Mutating a nanobody against a bacterial glutamine amidotransferase

The target, a bacterial glutamine amidotransferase or one domain of it: MVIGICLGSQLIGEALGAAVCQSPEKEIGHYPITLTEAGLRHPFIDHFGSPLTVGHWHNDMPGLTDQATVLAESEGCPRQIVQYGNFIYGFQCHMEFTVEAVEGLIQHSQQELADAQRKRFIRSVAEMRTWNYQEMNRKLWQFLDRLVENHQQ

The starting nanobody: QVQLVESGGGLVQAGGSLRLSCAASGYTDDNYFIGWFRQAPGKEREGVAAMLVIYDDTLYADSVKGRFTISRDKGKNTVYLQMDSLKPEDTATYYCAAAAGIIVTADDFQWGQGTQVTVSS

Folding the sequences together gives this model.
């Protein structure tokens, strides 16, 4: 049994009829998210802890449907994790980032990084290259395991 | 290899109906997310309707609620968009797109070629 999840993808939100919005702040690099009241009580999310530092590379955020519940936010973006349905989530943050993925983004986005230098939530290239992505990745794997296990019941 | 093929587009008068089909081949089970999207010239692409296929769980954009219905034919691996009470503003190229897997990004979506829908006043 497979469950569709959106990790920072704008297409899932659009397909659900929720227009993408501009985020209040651009975020590039690792910054904390905090769980909302709903996130703290959510059996698939509560193991994240609050705060949890996660990867980011965004200027936009997902739209909200009437049924959507926001599970996590950051200082720069109020919609970091959104639940649209029992089996449909949108992650604006990038909990799947590896050192290799981030290095690829750095190499192909140098003009964007130069243009963003004065913004509040922008990590340096050196910081992004040396950060440990593994704890964030394990938290994501545990969420996916819980989601799949519950679905099989 | 997954392939999506749309059909059923055409010219219709305002207030009329059309049914679009998306033939989805290459999926081995019902564990995929599929959606209908549209794009008018000079406008951004927008989602219209979506289905998490294994649950027959459907969602609609506000602009089409009550007029459009997404459905599927399990025996034929085909997803439909029934469009009723069509308006000139529904004129667009309509695409189906689908992604399988637990974690999906924009690049994981497979897209059909699109079918033109034109609604005349």
């Amino acid at each position: 049994m497979v469950i569709g999840i959106c990790l920072g993808s704008q297409l899932i939100g659009e397909a659900l009829g929720a227009a993408v919005c501009q985020s209040p702040e651009k975020e590039i690099g690792h910054y904390p998210i905090t769980l909302t009241e709903a996130g703290l009580r959510h059996p698939f999310i509560d193991h994240f802890g609050s705060p949890l530092t996660v990867g980011h590379w965004h200027n936009d955020m997902p739209g909200l449907t009437d049924q959507a519940t926001v599970l996590a936010e950051s200082e720069g973006c109020p919609r970091q994790i959104v639940q649209y349905g029992n089996f449909i989530y949108g992650f604006q943050c990038h909990m799947e980032f590896t050192v290799e993925a981030v290095e690829g983004l750095i190499q192909h986005s140098q003009q964007e990084l130069a243009d963003a230098q004065r913004k509040r939530f922008i990590r340096s290239v050196a910081e992004m290259r040396t950060w440990n992505y593994q704890e964030m990745n394990r938290k994501l794997w545990q969420f996916l395991d819980r989601l799949v296990e519950n679905h099989q019941q | 290899q997954v392939q999506l093929v749309e059909s059923g587009g055409g010219l219709v008068q305002a207030g009329g109906s059309l049914r679009l089909s998306c033939a989805a081949s290459g999926y081995t089970d019902d564990n995929y997310f599929i959606g209908w999207f549209r794009q008018a010239p000079g406008k951004e692409r927008e989602g219209v309707a979506a289905m998490l296929v294994i649950y027959d769980d459907t969602l609609y954009a506000d602009s089409v609620k009550g007029r459009f219905t997404i459905s599927r034919d399990k025996g034929k691996n085909t997803v439909y968009l029934q469009m009723d009470s069509l308006k000139p503003e529904d004129t667009a190229t309509y695409y189906c797109a689908a992604a399988a897997g637990i974690i999906v990004t924009a690049d994981d979506f497979q897209w059909g070629q699109g079918t033109q829908v034109t609604v005349s006043s």

In the starting complex, nanobody Phe33, Phe37, Ala50, Leu59, Phe109 and Trp111 covered a target helix spanning Leu11 to Leu16. CDR2 also reached target Met1, Phe87, Ile88 and His151, while CDR3 paired its backbone with a target strand at Ile5. Numbering runs sequentially along each chain, without an antibody scheme.

All structures and binding effects here were computed, and none was measured. Each variant was made from and compared with the template, the best design up to that point.

F33W+I103V changed Phe33 in CDR1, which lay against target Ile12, Ala15 and Leu16, and Ile103 in CDR3, which touched target Leu144. In this variant the predicted interaction was greatly weakened, and the template stayed. No reliable pose emerged. Tryptophan may have crowded the helix, or valine fallen short of Leu144.

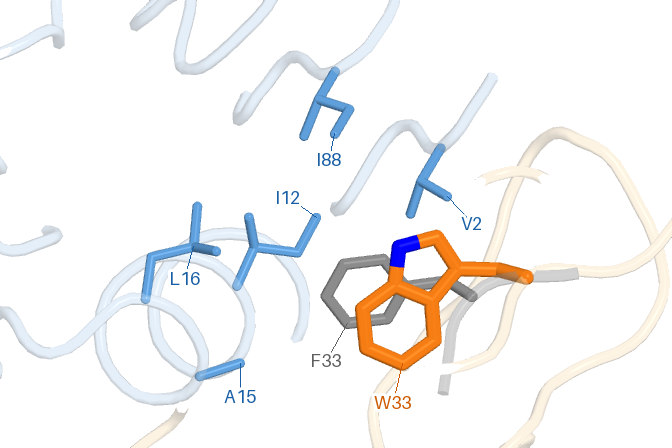
F33W, with the old side chain gray, the new one orange, and target Val2, Ile12, Ala15, Leu16 and Ile88 blue. Here and below, any dashes link polar atoms that lie close in one sampled model; a bond that most other predictions lack is treated as absent in the text.

D57Y+A100P altered a CDR2 and a CDR3 residue, neither in steady contact with the target. Incorporating them sharply reduced predicted affinity, and both were dropped. The nanobody could not be placed with confidence. Proline may have distorted CDR3, though the bulky tyrosine could equally have been responsible.

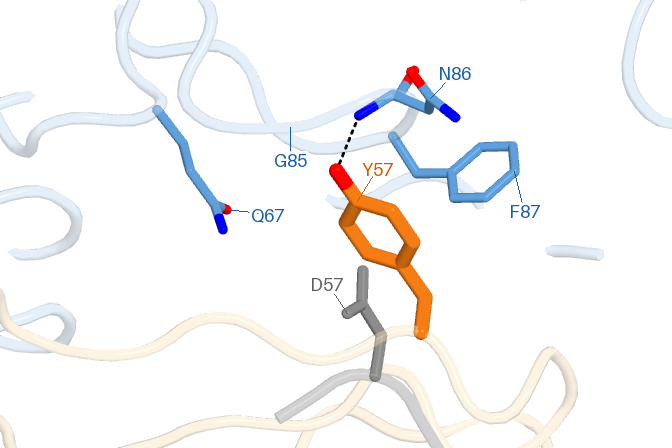
D57Y beside target Gln67, Gly85, Asn86 and Phe87.

I54V+G101K replaced Ile54 in CDR2 and Gly101 in CDR3, which grazed target Met1 and Val2, respectively. With these applied, modelled binding was reduced, and the template was retained. The pose was uncertain, so it is only a guess that lysine lacked room where glycine had fitted.

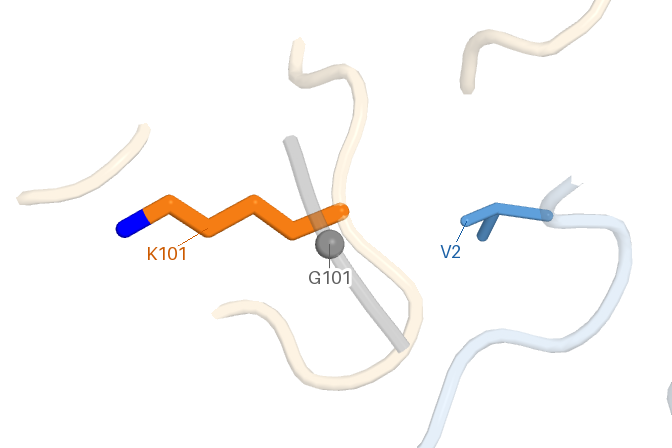
G101K beside target Val2.

N31L+F33Y changed two CDR1 residues: Asn31, which brushed target Met1, and Phe33, on the target helix. Predicted binding moved far downward, and the pair was discarded. There was no dependable pose. A tyrosine hydroxyl could be costly in that nonpolar patch, but its effect was not separated from the leucine's.

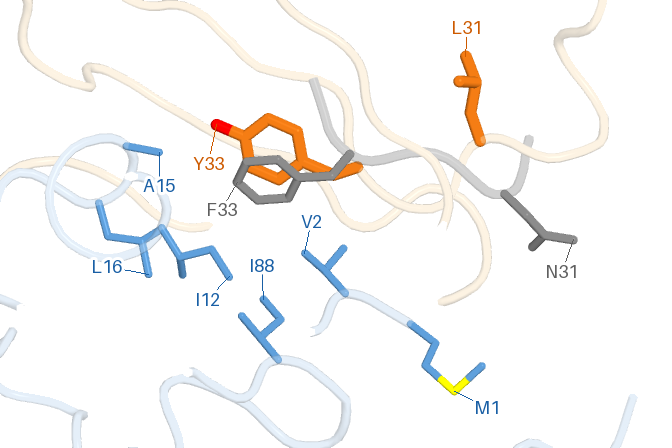
N31L+F33Y with target Met1, Val2, Ile12, Ala15, Leu16 and Ile88.

T105Y replaced a CDR3 threonine that had no lasting contact with the target. In this variant the predicted interaction was strengthened, and it became the template. Tyr105 rested against target Ile5 and hydrogen-bonded to target Glu96, although nanobody Ala50 and Ile103 lost their contacts with target Ala15 and Leu144. The ring probably supplied the reach that threonine lacked, covering a hydrophobic side chain while carrying a hydroxyl out to the glutamate.

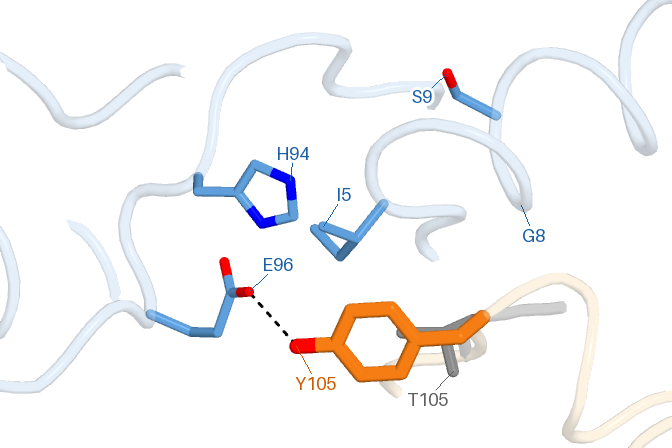
T105Y among target Ile5, Gly8, Ser9, His94 and Glu96.

A100S added a hydroxyl to a CDR3 alanine that did not steadily touch the target. Incorporating it left predicted affinity about the same, and it was not kept. Serine found no partner on the target either, which presumably explains the indifference.

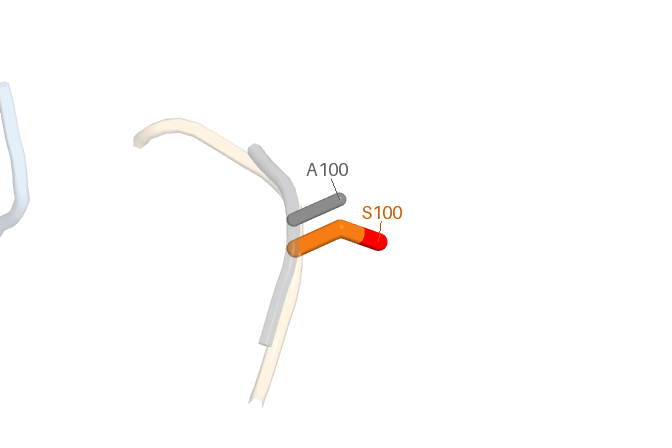
A100S, with no target residue near enough to be drawn.

D57S+V104S changed Asp57, which now skimmed target Asn86, Phe87 and Ile88, and Val104, which touched target Val2 and made backbone hydrogen bonds with target Ile3 and Ile5. With both applied, modelled binding was greatly reduced, and neither was retained. No convincing pose remained. Serine can make the same backbone bonds, but it is polar and favors a strand less than valine does, which may have loosened the pairing. Losing the aspartate could also have mattered.

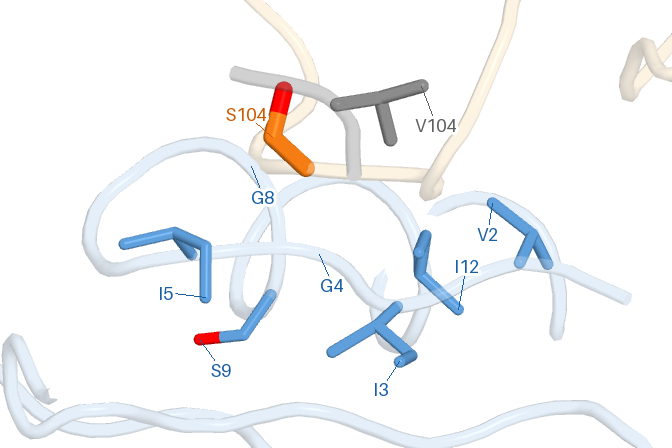
V104S laid onto the template's pose, near target Val2, Ile3, Gly4, Ile5 and Ile12.

N31Q+Y55M lengthened Asn31, at the fringe of target Met1, and replaced Tyr55 in CDR2, which lay against target Phe87 and His151 and hydrogen-bonded to the latter. Predicted binding moved downward, so the template stood. Gln31 gained a hydrogen bond to the backbone of target Met1, while Met55 kept both packing partners without the bond to His151. The loss of tyrosine's ring and hydroxyl may have outweighed the new bond.

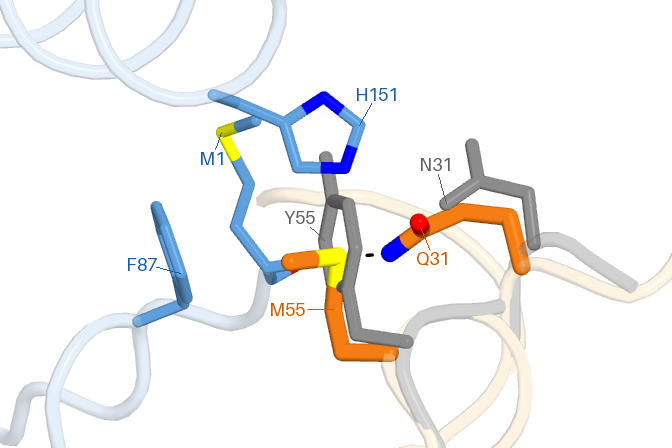
N31Q+Y55M with target Met1, Phe87 and His151.

Y105S removed the CDR3 tyrosine that covered target Ile5 and bonded to Glu96. In this variant the predicted interaction was greatly weakened, and Tyr105 stayed. No trustworthy pose was found, but the result suggests that a hydroxyl on a short side chain could not stand in for tyrosine.

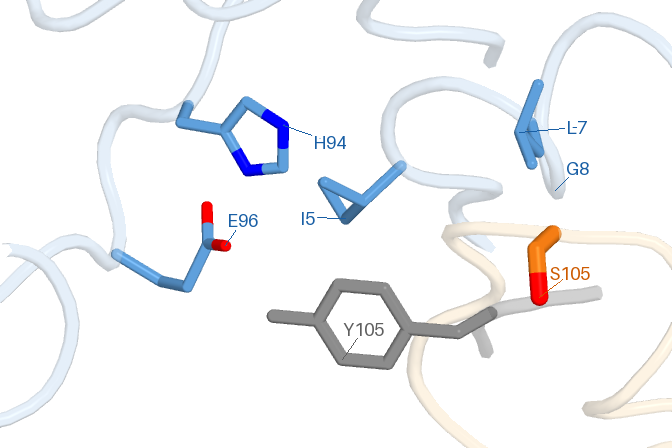
Y105S laid onto the template's pose, with target Ile5, Leu7, Gly8, His94 and Glu96.

L52D+D57E changed two CDR2 residues: Leu52, nestled against target Met1, Val2, Phe87 and Ile88, and Asp57, which only just reached the target loop around Asn86. Incorporating the pair boosted predicted affinity, and both entered the template. Asp52 still touched target Met1 and Ile88 and now hydrogen-bonded to the Met1 backbone. Glu57 lay along target Gly85, Asn86 and Ile88 and bonded to the backbone of Asn86 and Phe87, while nanobody Ala50 picked up target Leu16. Carboxylates are good acceptors for backbone NH groups, and glutamate's extra carbon probably brought the loop within range, though neither mutation was tested alone.

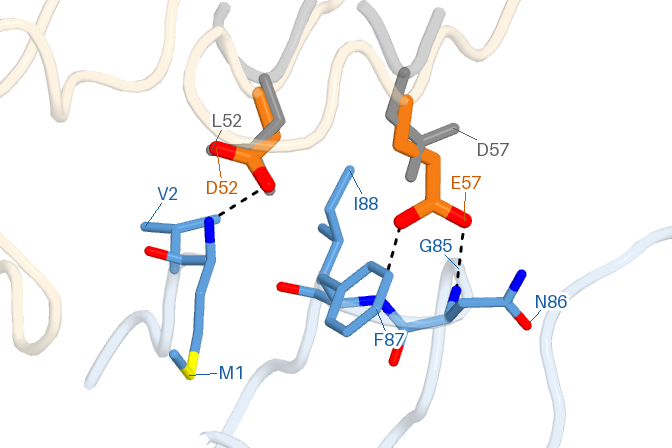
L52D+D57E with target Met1, Val2 and Gly85 through Ile88.

Y55I+E57L put aliphatic side chains in place of Tyr55, then touching target Met1, Phe87 and His151, and Glu57, bonded to the target loop. With these applied, modelled binding fell steeply, and the template was unchanged. The pose was unresolved. Leucine's side chain cannot make glutamate's hydrogen bonds, and isoleucine may have been a poor substitute for a ring beside two aromatic residues.

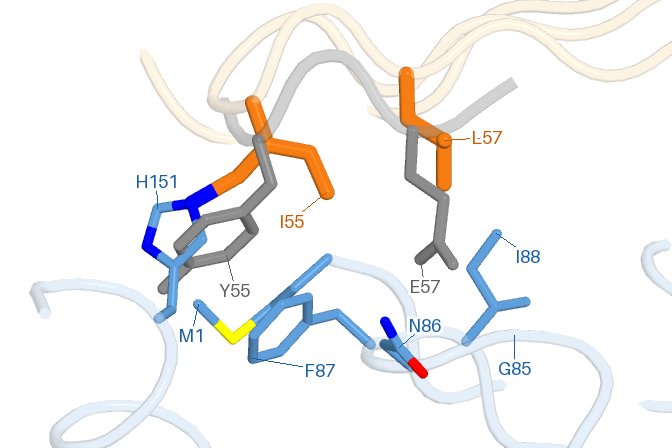
Y55I+E57L with target Met1, Gly85 through Ile88, and His151.

G35R introduced arginine at a CDR1 glycine with no steady target contact. Predicted binding moved far downward, and glycine was kept. No reliable complex formed in the prediction. Since this position lies between nanobody Phe33 and Phe37, a long, charged side chain may have disrupted the face that receives the target helix.

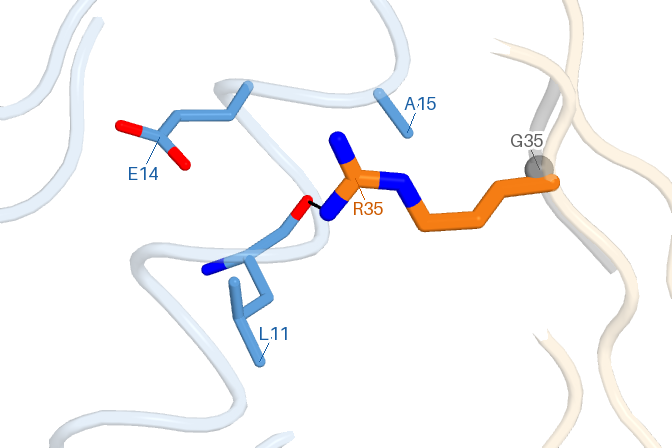
G35R facing target Leu11, Glu14 and Ala15.

I102H replaced a CDR3 isoleucine that touched target Met1 and paired its backbone with target Ile3. In this variant the predicted interaction was roughly preserved, and the template kept isoleucine. His102 maintained both contacts and added a hydrogen bond to the Met1 backbone. That bond brought no evident gain, perhaps because this position works mainly through its own backbone.

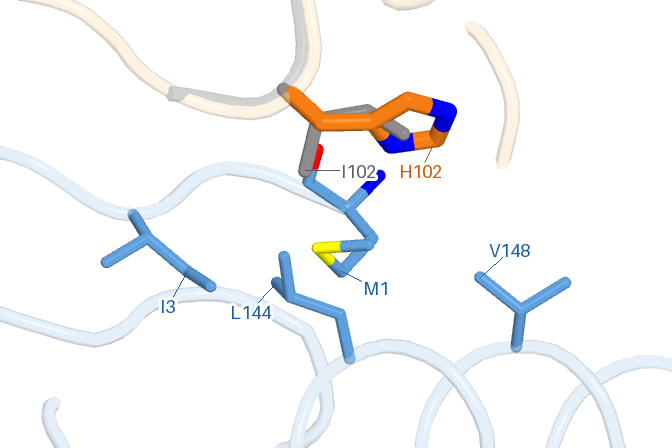
I102H with target Met1, Ile3, Leu144 and Val148.

V104I+Y105S enlarged Val104, paired with the target strand, and shortened Tyr105, which engaged target Ile5 and Glu96. Incorporating both greatly reduced predicted affinity, and they were dropped. The nanobody's placement was again uncertain. Y105S had already caused a large loss alone, so this said little about isoleucine at 104.

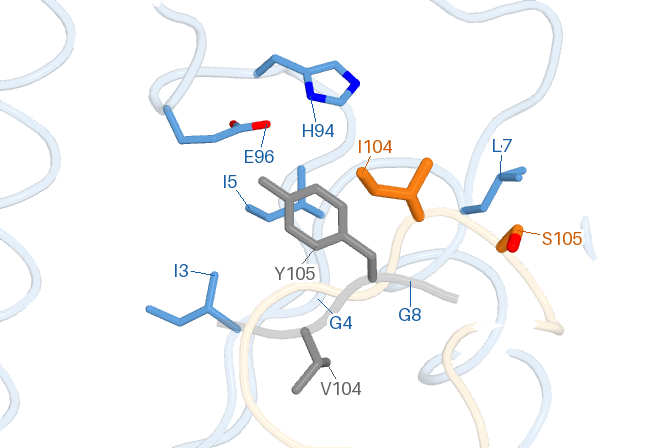
V104I+Y105S laid onto the template's pose, near target Ile3, Gly4, Ile5 and Glu96.

L59F+I103M changed Leu59 in CDR2, against target Leu16 and Tyr84, and Ile103 in CDR3, by then against target Ile5. With both applied, modelled binding was enhanced, and this became the template. Phe59 kept its partners and added target Gly85 and Ile88, while Met103 reached target Ile3, Ile5, Glu96, Leu140 and Leu144. Nearby, nanobody Phe33 gained target Leu16, and Ala50 shifted from target Leu16 to Ala15. Nanobody Val48 lost a backbone bond to target Ala15, and Asp52 lost touch with target Ile88. The broader ring and the flexible methionine probably filled hydrophobic space more completely, but their shares cannot be separated.

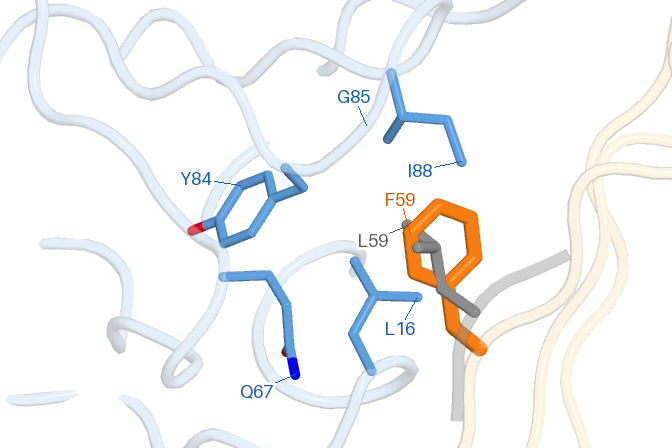
L59F with target Leu16, Gln67, Tyr84, Gly85 and Ile88.

Y105T restored the original threonine in place of the tyrosine on target Ile5 and Glu96. Predicted binding moved far downward, and the reversion was rejected. Thr105 merely grazed target Ile5 and Gly8, with no bond to Glu96, and nanobody Glu57 lost its bond to the backbone of target Phe87. Like serine, threonine was apparently too short.

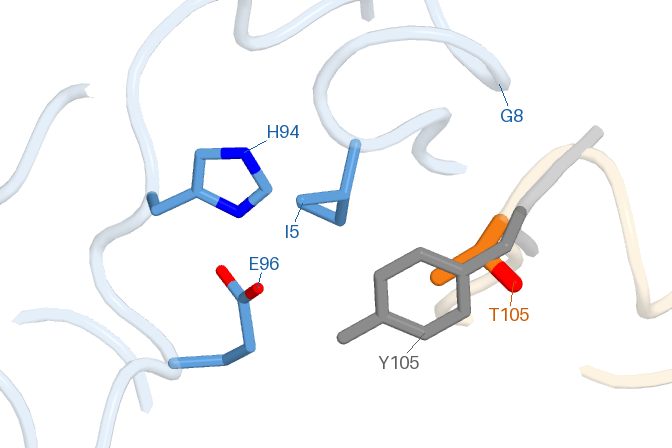
Y105T with target Ile5, Gly8, His94 and Glu96.

The best design carried L52D+D57E+L59F+I103M+T105Y. It was predicted to bind far better than the starting nanobody, with a confidently modelled interface.

Its sequence: QVQLVESGGGLVQAGGSLRLSCAASGYTDDNYFIGWFRQAPGKEREGVAAMDVIYDETFYADSVKGRFTISRDKGKNTVYLQMDSLKPEDTATYYCAAAAGIMVYADDFQWGQGTQVTVSS

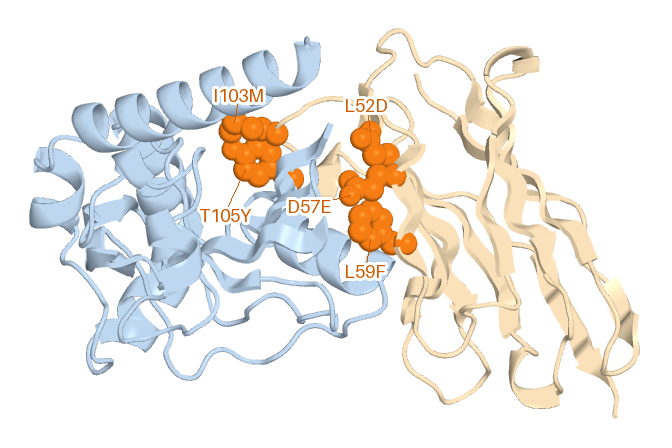
The final complex, with the target pale blue, the nanobody pale orange, and side chains that differ from the start as orange spheres.

The predictions favored a binder that pairs the backbone of CDR3 residues 102 and 104 with target Ile3 and Ile5, with a long, flexible hydrophobic residue at 103 reaching target Leu140 and Leu144. The clearest single preference was tyrosine at 105, spanning target Ile5 and Glu96. In CDR2, on the evidence of paired mutations, they favored carboxylates at 52 and 57 to meet the target backbone, tyrosine at 55 beside target Phe87 and His151, and phenylalanine at 59 against target Leu16 and Tyr84. Nanobody Phe33, Phe37, Phe109 and Trp111 provided an aromatic bed for the target helix.

They argued most directly against serine or threonine at binder position 105 and arginine at 35. Larger rings at 33, serine at 104, and loss of the ring at 55 or the acid at 57 also look worth avoiding, though each was tried only alongside another mutation.